A methionine on one helix of this Flavobacteriaceae thioredoxin sits in the middle of the site, with hydrophobic neighbours around it and the open edge of a β-strand close by. The binder is a nanobody, numbered sequentially along its chain rather than by an antibody scheme. All structures and outcomes here are computational predictions, not experimental measurements.

Target: MKKILFILLFTVFTSINGIAQGLTWHTNMDEAFDIAAKEEKPLMLFFTGSDWCGWCIKLQNEVFKTADFKKWAKDNVVLVELDYPKRTPQAQELKTQNYELQRMFNVRGYPTVFFANPQNMAEGKKNLNSLGSTGFVRGGAEKWLAVANNIIKK

Starting nanobody: QVQLQESGGGLVQPGGSLRLSCTASESFAKFYTFGWYRQISGKERELVARIISPSGETDYSDSVKGRFTITRDNTKNTVYLQMNSLKRGDTAVYYCNAENTLKFFTLNIWGQGTQVTVSS

Computed backbone of the complex, before any changes:
Amino acid sequence: MKKILFILLFTVFTSINGIAQGLTWHTNMDEAFDIAAKEEKPLMLFFTGSDWCGWCIKLQNEVFKTADFKKWAKDNVVLVELDYPKRTPQAQELKTQNYELQRMFNVRGYPTVFFANPQNMAEGKKNLNSLGSTGFVRGGAEKWLAVANNIIKK
Amino acid sequence: QVQLQESGGGLVQPGGSLRLSCTASESFAKFYTFGWYRQISGKERELVARIISPSGETDYSDSVKGRFTITRDNTKNTVYLQMNSLKRGDTAVYYCNAENTLKFFTLNIWGQGTQVTVSS
């Protein structure tokens, strides 16, 4: 009975993962932090304006949608999308989270891609150890990933 | 984003003094709690001194109390560590740290480190 339940949970999990087989972009920072801490991977925080930021869309098209980025990201980071839409409705909880994170990271321009190592602390405190940040980088995925790799190797 | 630039490390004899500086790249640094940490070779990074925002309250490890002083100059976005009566056991890489806490998350920003060597 435990093996049958484990198999059923595994098949449901693989079906969900199969649907999201490309990349998972988390929107919940607490969830992303816990996954990144468990997997011992840095967080990659993408501060973006999905419905107004031309340079953000260019970064997504030239880098984040490429096969090279998807392969690299799956192995190297936990992805978080922090969106600041101007025309698209956003749940109040998500809007509040994203506003607070923008202030914490002192984000002043878009796109901003921030890398941090998660570290659990005593009494449920969660440290984000900054590794650095980048934005748009000319030269496509190859050049962008060279910059990102230099940041996360700290 | 905030970047930290450290300076003032070097070679000094036992009993000597050094002053470390850490300059933050942005004027809002007054909202950050600043600290100096060190990593003695073969050991984990440890707290040396901290100046807490916004109170200005300071905190020191027992090994440096009475010898080291942390101060902050908000007009220059700079934090100092005055190190007096240096001992061979103070030899380490010294790191500036800036902390920004919101709810249960704490963002930590680290400098590159500066070597302090206490040797005759």

That methionine is the target's M104. The nanobody's CDR3 lays its F105 and L107 against it, while the CDR3 backbone pairs with the target's strand at K126, L128 and S130. Off to the side, CDR1 reaches the target's N106 and R108. All mutations are in the nanobody.

The first mutant combines F to L at position 28 with L to I at position 107, and is strongly disfavored by the calculation. F28 in CDR1 had rested on the target's R108, and L107 on the target's M104, F105 and L128. Now no reliable binding mode emerges. Both replacements are hydrophobic, so shape may matter, but either could be responsible.

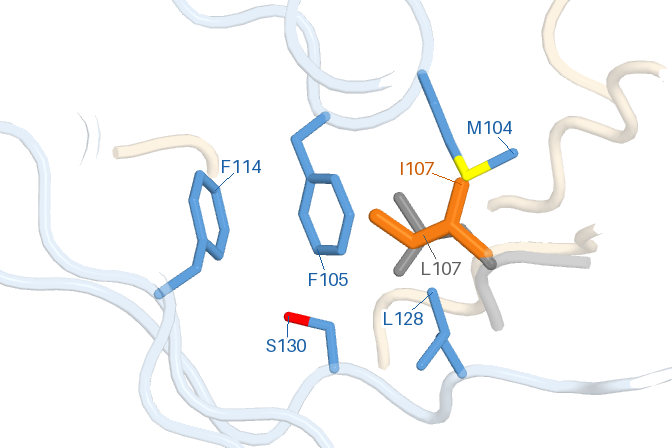
L to I at position 107 near the target's M104, F105 and L128, with the old side chain gray, the new one orange and target residues blue. Throughout, dashed lines are the polar contacts of just the one model drawn; only those that persist from model to model count as bonds in the text.

T to S at position 106 leaves predicted affinity about level, so threonine stays. The backbone still bonds to the target's K126 and L128. Serine and the nanobody's N108 each gain a hydrogen bond to the target's N127, to no evident benefit.

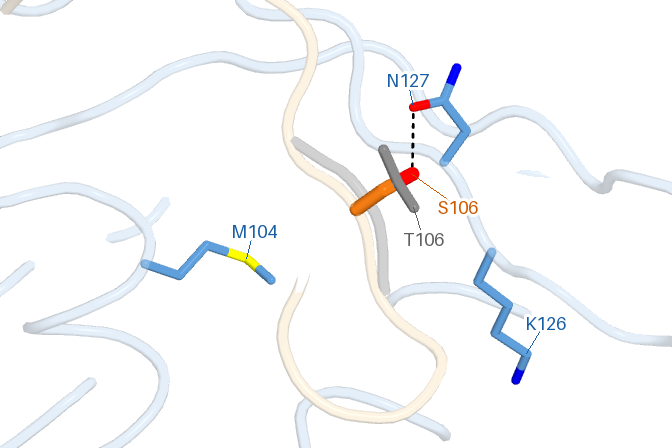
T to S at position 106, with the target's M104, K126 and N127.

With N to S at position 108, the modelled interaction is essentially unchanged, and the mutation is not kept. Serine preserves both the backbone bonds to the target's L128 and S130 and the contact with N129, so the asparagine's amide seems dispensable.

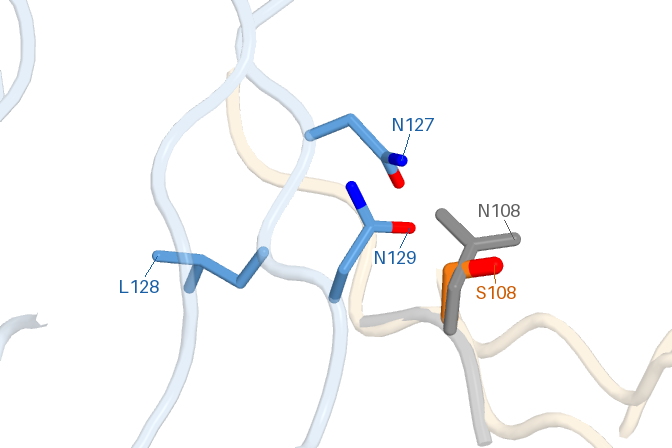
N to S at position 108, with the target's N127, L128 and N129.

N to P at position 100 makes predicted affinity far lower. This CDR3 asparagine had bonded to the backbone of the target's M104, and the mutant cannot be placed with confidence. Proline offers no hydrogen-bond donor and restricts the backbone, so it may both remove an anchor and distort the loop.

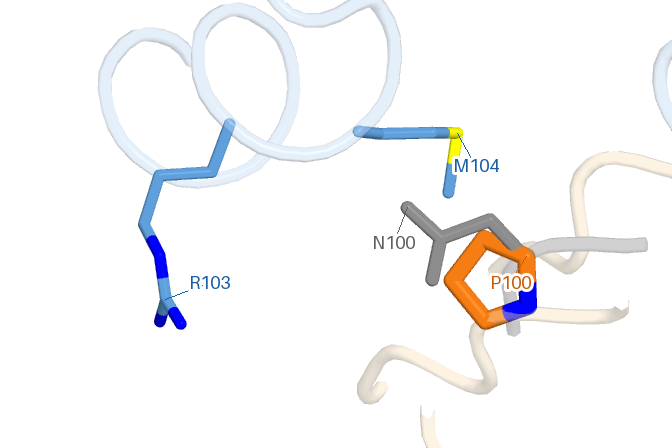
N to P at position 100, beside the target's R103 and M104.

The mutant with T to A at position 106 is predicted to bind more tightly, and becomes the best design so far. Its backbone bonds to the target's K126 and L128 are the same as before, so the contacts do not explain the gain. Since serine made no difference, this spot may prefer a small side chain without a hydroxyl.

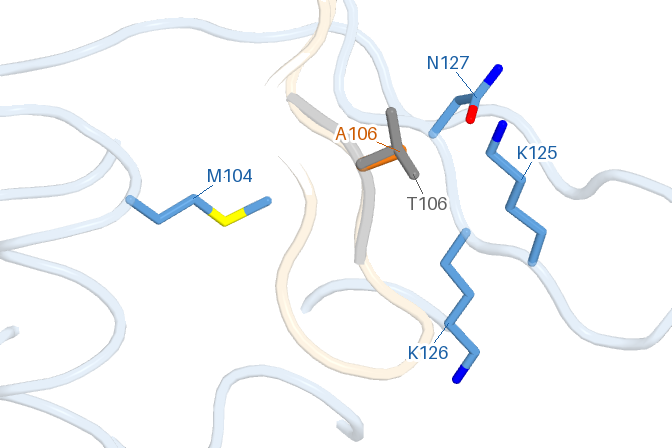
T to A at position 106, with the target's K125, K126 and N127.

On that background, T to V at position 101 hardly moves predicted affinity and is set aside. Threonine only grazed the target's M104, and valine makes no lasting contact. The nanobody's A106 picks up the target's K125, while its E26 loses a salt bridge to the target's R108.

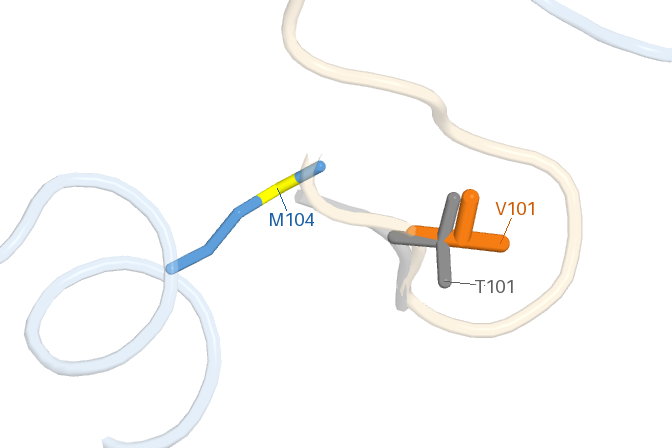
T to V at position 101, near the target's M104.

After F to E at position 105, the modelled interaction gets much weaker, and no dependable complex is found. The ring had nestled among the target's M29, D30, F33, M104, K126 and L128. Burying a carboxylate in that largely hydrophobic pocket, next to an aspartate, is probably very costly.

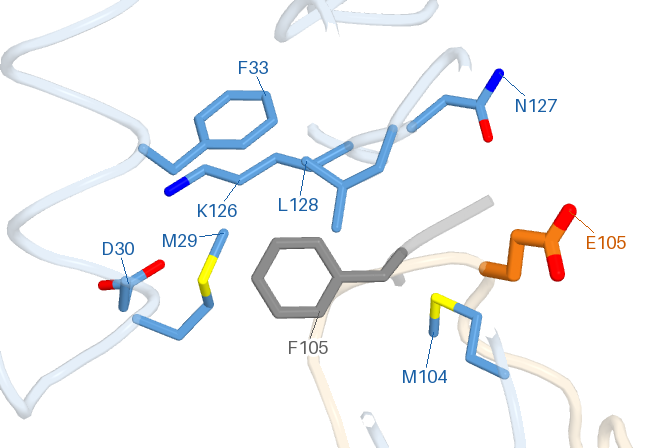
F to E at position 105, among the target's M29, D30, F33, M104, K126 and L128.

Pairing T to I at position 101 with N to T at position 108 gives far lower predicted affinity. Isoleucine brushes the target's K125 instead of M104. Threonine keeps the backbone pairing and bonds to the target's N127, but gives up N129. The nanobody also loses the salt bridge from its K103 to the target's E100, and the hydrogen bond from its framework W110 to N129.

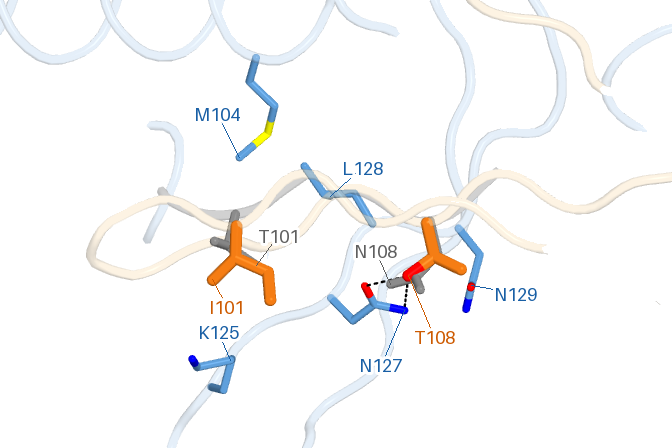
T to I at position 101 and N to T at position 108, with the target's M104, K125, N127 and N129.

Alone, N to T at position 108 is predicted to bind more weakly than the best design so far. Again it trades the target's N129 for N127 and the W110 bond goes, this time along with the E26 salt bridge. Serine was tolerated, so threonine's branching may disturb the fit around N129. The drop is smaller than for the pair, suggesting that isoleucine at 101 added a cost.

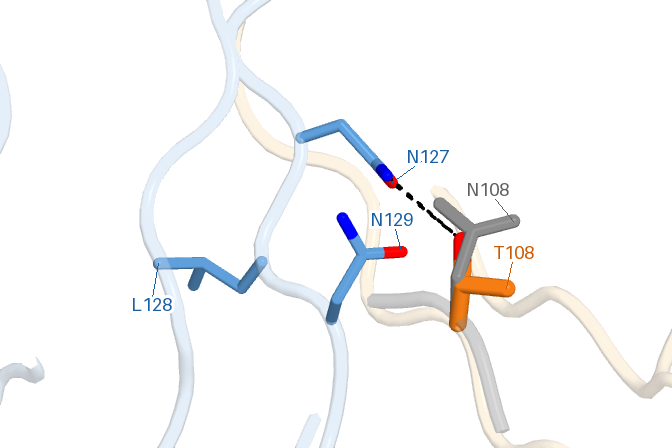
N to T at position 108, with the target's N127, L128 and N129.

F to D at position 104 is favored by the calculation and is carried forward with A106. Both residues hold the target's K126 through the backbone, and the ring had no packing partner to lose. Aspartate may suit an exposed spot near lysines, but the contacts do not account for the gain. It comes despite losing the E26 salt bridge and the contact between the nanobody's N108 and the target's N129.

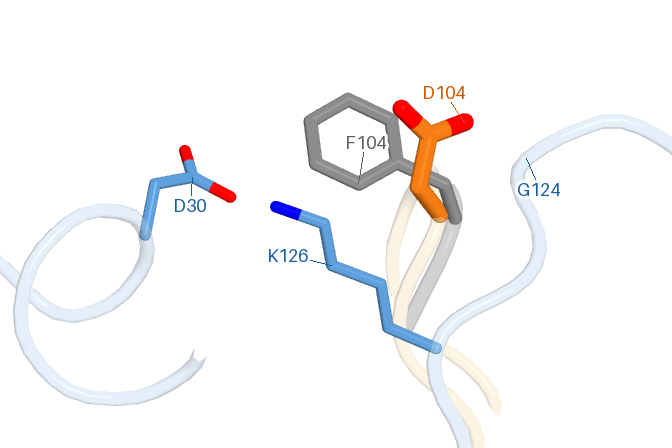
F to D at position 104, with the target's D30, G124 and K126.

When F to N at position 105 joins N to D at position 108, the modelled interaction gets far weaker. No trustworthy pose remains to show either the pocket contacts or the strand pairing. A small polar residue replacing the ring is the likelier cause, given the glutamate result, though the new charge at 108 may contribute.

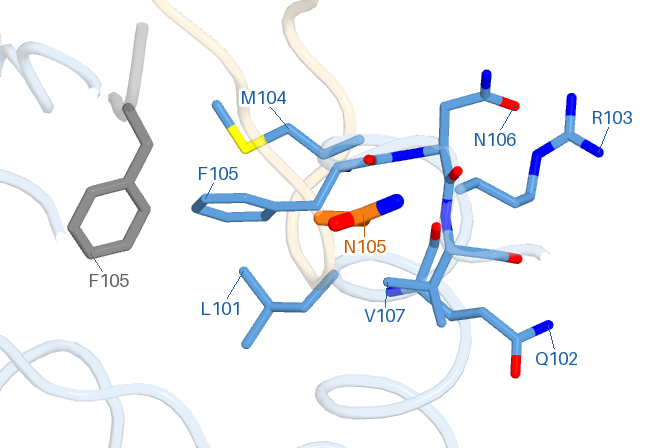
F to N at position 105, with the mutant laid onto the earlier design's pose, near the target's R103, M104 and F105.

L to M at position 107 with I to P at position 109 is also heavily disfavored by the calculation, and the binding mode becomes uncertain. Leucine had covered the target's M104, F105 and L128, and isoleucine had touched S130. Methionine may fit less snugly, or proline may kink the end of the paired strand; their effects cannot be separated.

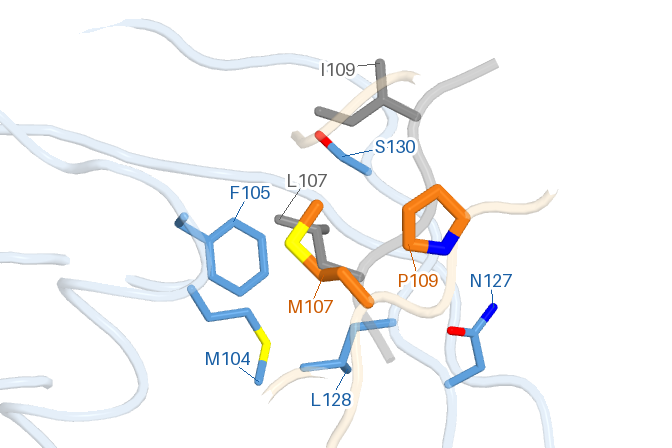
L to M at position 107 and I to P at position 109, with the target's M104, F105, L128 and S130.

Predicted affinity is higher with L to T at position 102 and N to Q at position 108, and both enter the best design so far. Threonine keeps leucine's contacts with the target's E100 and M104 and adds a backbone hydrogen bond to K125. The longer glutamine retains the strand pairing, bonds to N127 and lies against N127 and N129. The nanobody's T101 and A106 also meet K125, and its N100 settles against M104, although the K103 salt bridge disappears. Neither mutation can be credited alone.

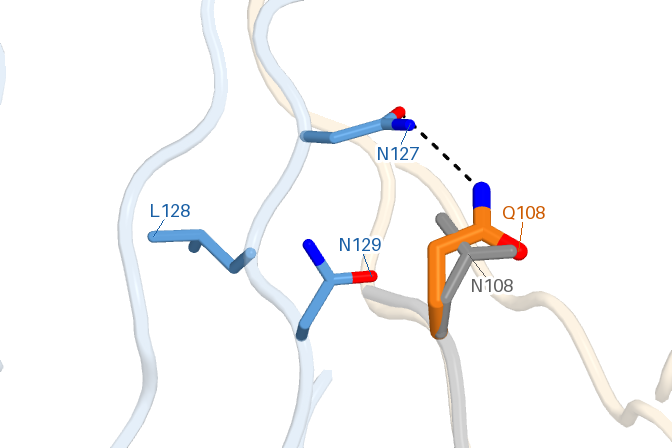
N to Q at position 108, with the target's N127, L128 and N129.

Q to K at position 108 makes the modelled interaction weaker, so glutamine stays. Lysine keeps the backbone bonds and touches the target's N127, but loses the hydrogen bond to it and the contact with N129. A neutral amide probably suits these asparagines better. Elsewhere, the target's E123 gains a salt bridge with the nanobody's R50 but also comes near the nanobody's like-charged E99.

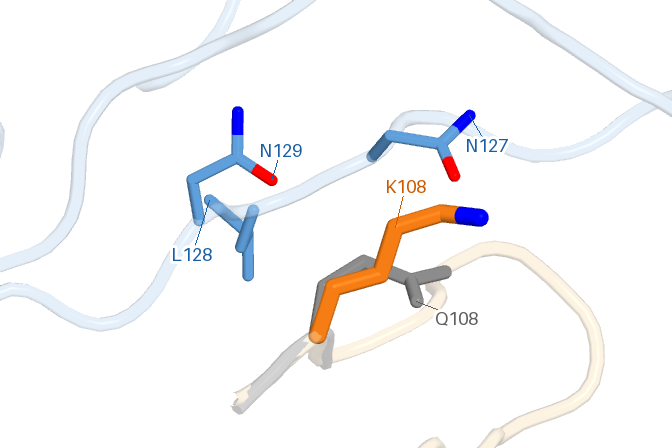
Q to K at position 108, with the target's N127, L128 and N129.

The mutant carrying F to Y at position 105 and L to A at position 107 is predicted to bind far more weakly, with no convincing placement. Both original residues had covered the target's M104 and L128. Tyrosine's hydroxyl may crowd the pocket and alanine may leave a cavity, and either could suffice.

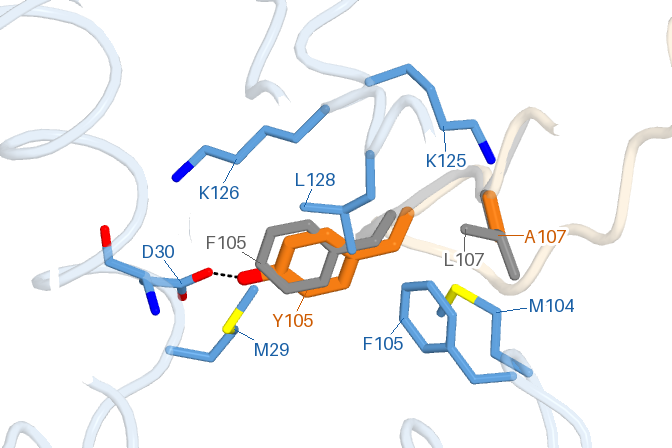
F to Y at position 105 and L to A at position 107, with the target's M29, D30, M104 and L128.

T to S at position 33 leaves predicted affinity much as it was and is not adopted. This CDR1 position makes no persistent contact with the target in either form.

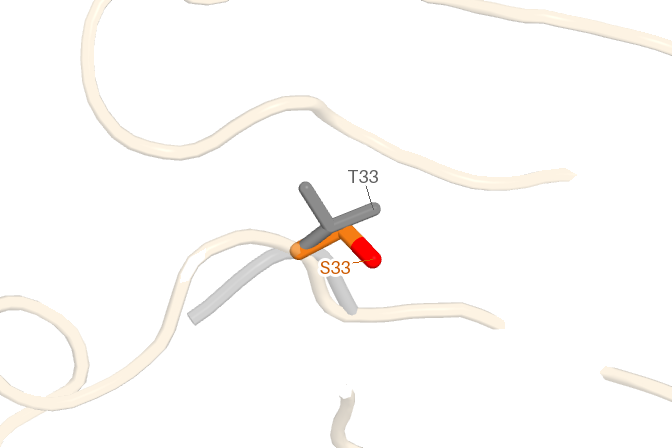
T to S at position 33, with no target residue close enough to be drawn.

The best design overall carries L to T at position 102, F to D at position 104, T to A at position 106 and N to Q at position 108, all in CDR3. It is predicted to bind much more tightly than the start, and its interface is modelled with confidence.

Final nanobody: QVQLQESGGGLVQPGGSLRLSCTASESFAKFYTFGWYRQISGKERELVARIISPSGETDYSDSVKGRFTITRDNTKNTVYLQMNSLKRGDTAVYYCNAENTTKDFALQIWGQGTQVTVSS

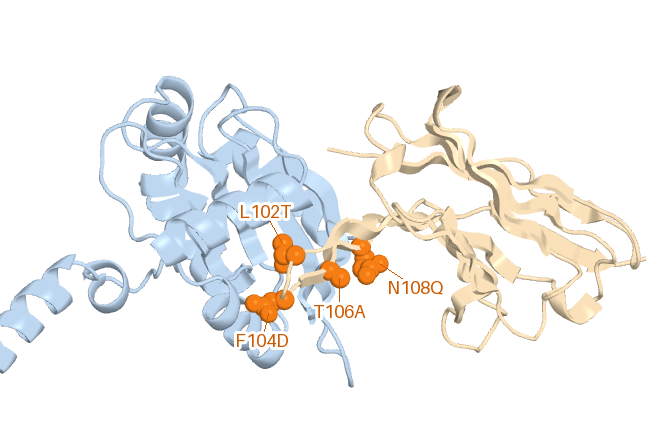
The whole final complex, with the target pale blue, the nanobody pale orange and the side chains that differ from the start as orange spheres.

For this target, the predictions favor a hydrophobic anchor beside a paired strand. The anchor is the nanobody's F105, in the pocket lined by the target's M29, F33, M104 and L128, with L107 alongside and N100 bonding to the backbone of M104. Every mutant touching those three nanobody positions fares far worse, although 107 is never changed alone. The pairing with the target's K126, L128 and S130 runs through the backbone of nanobody positions 104, 106 and 108, where side chains can be tuned. The calculation prefers aspartate to phenylalanine at 104, even near the target's D30, and alanine at 106. At 108 it favors an unbranched, neutral polar residue, with glutamine doing best in the company of threonine at 102. It argues against charged or small polar residues at 105, proline in CDR3, and threonine or lysine at 108. The salt bridges to the target's E100 and R108 appear expendable.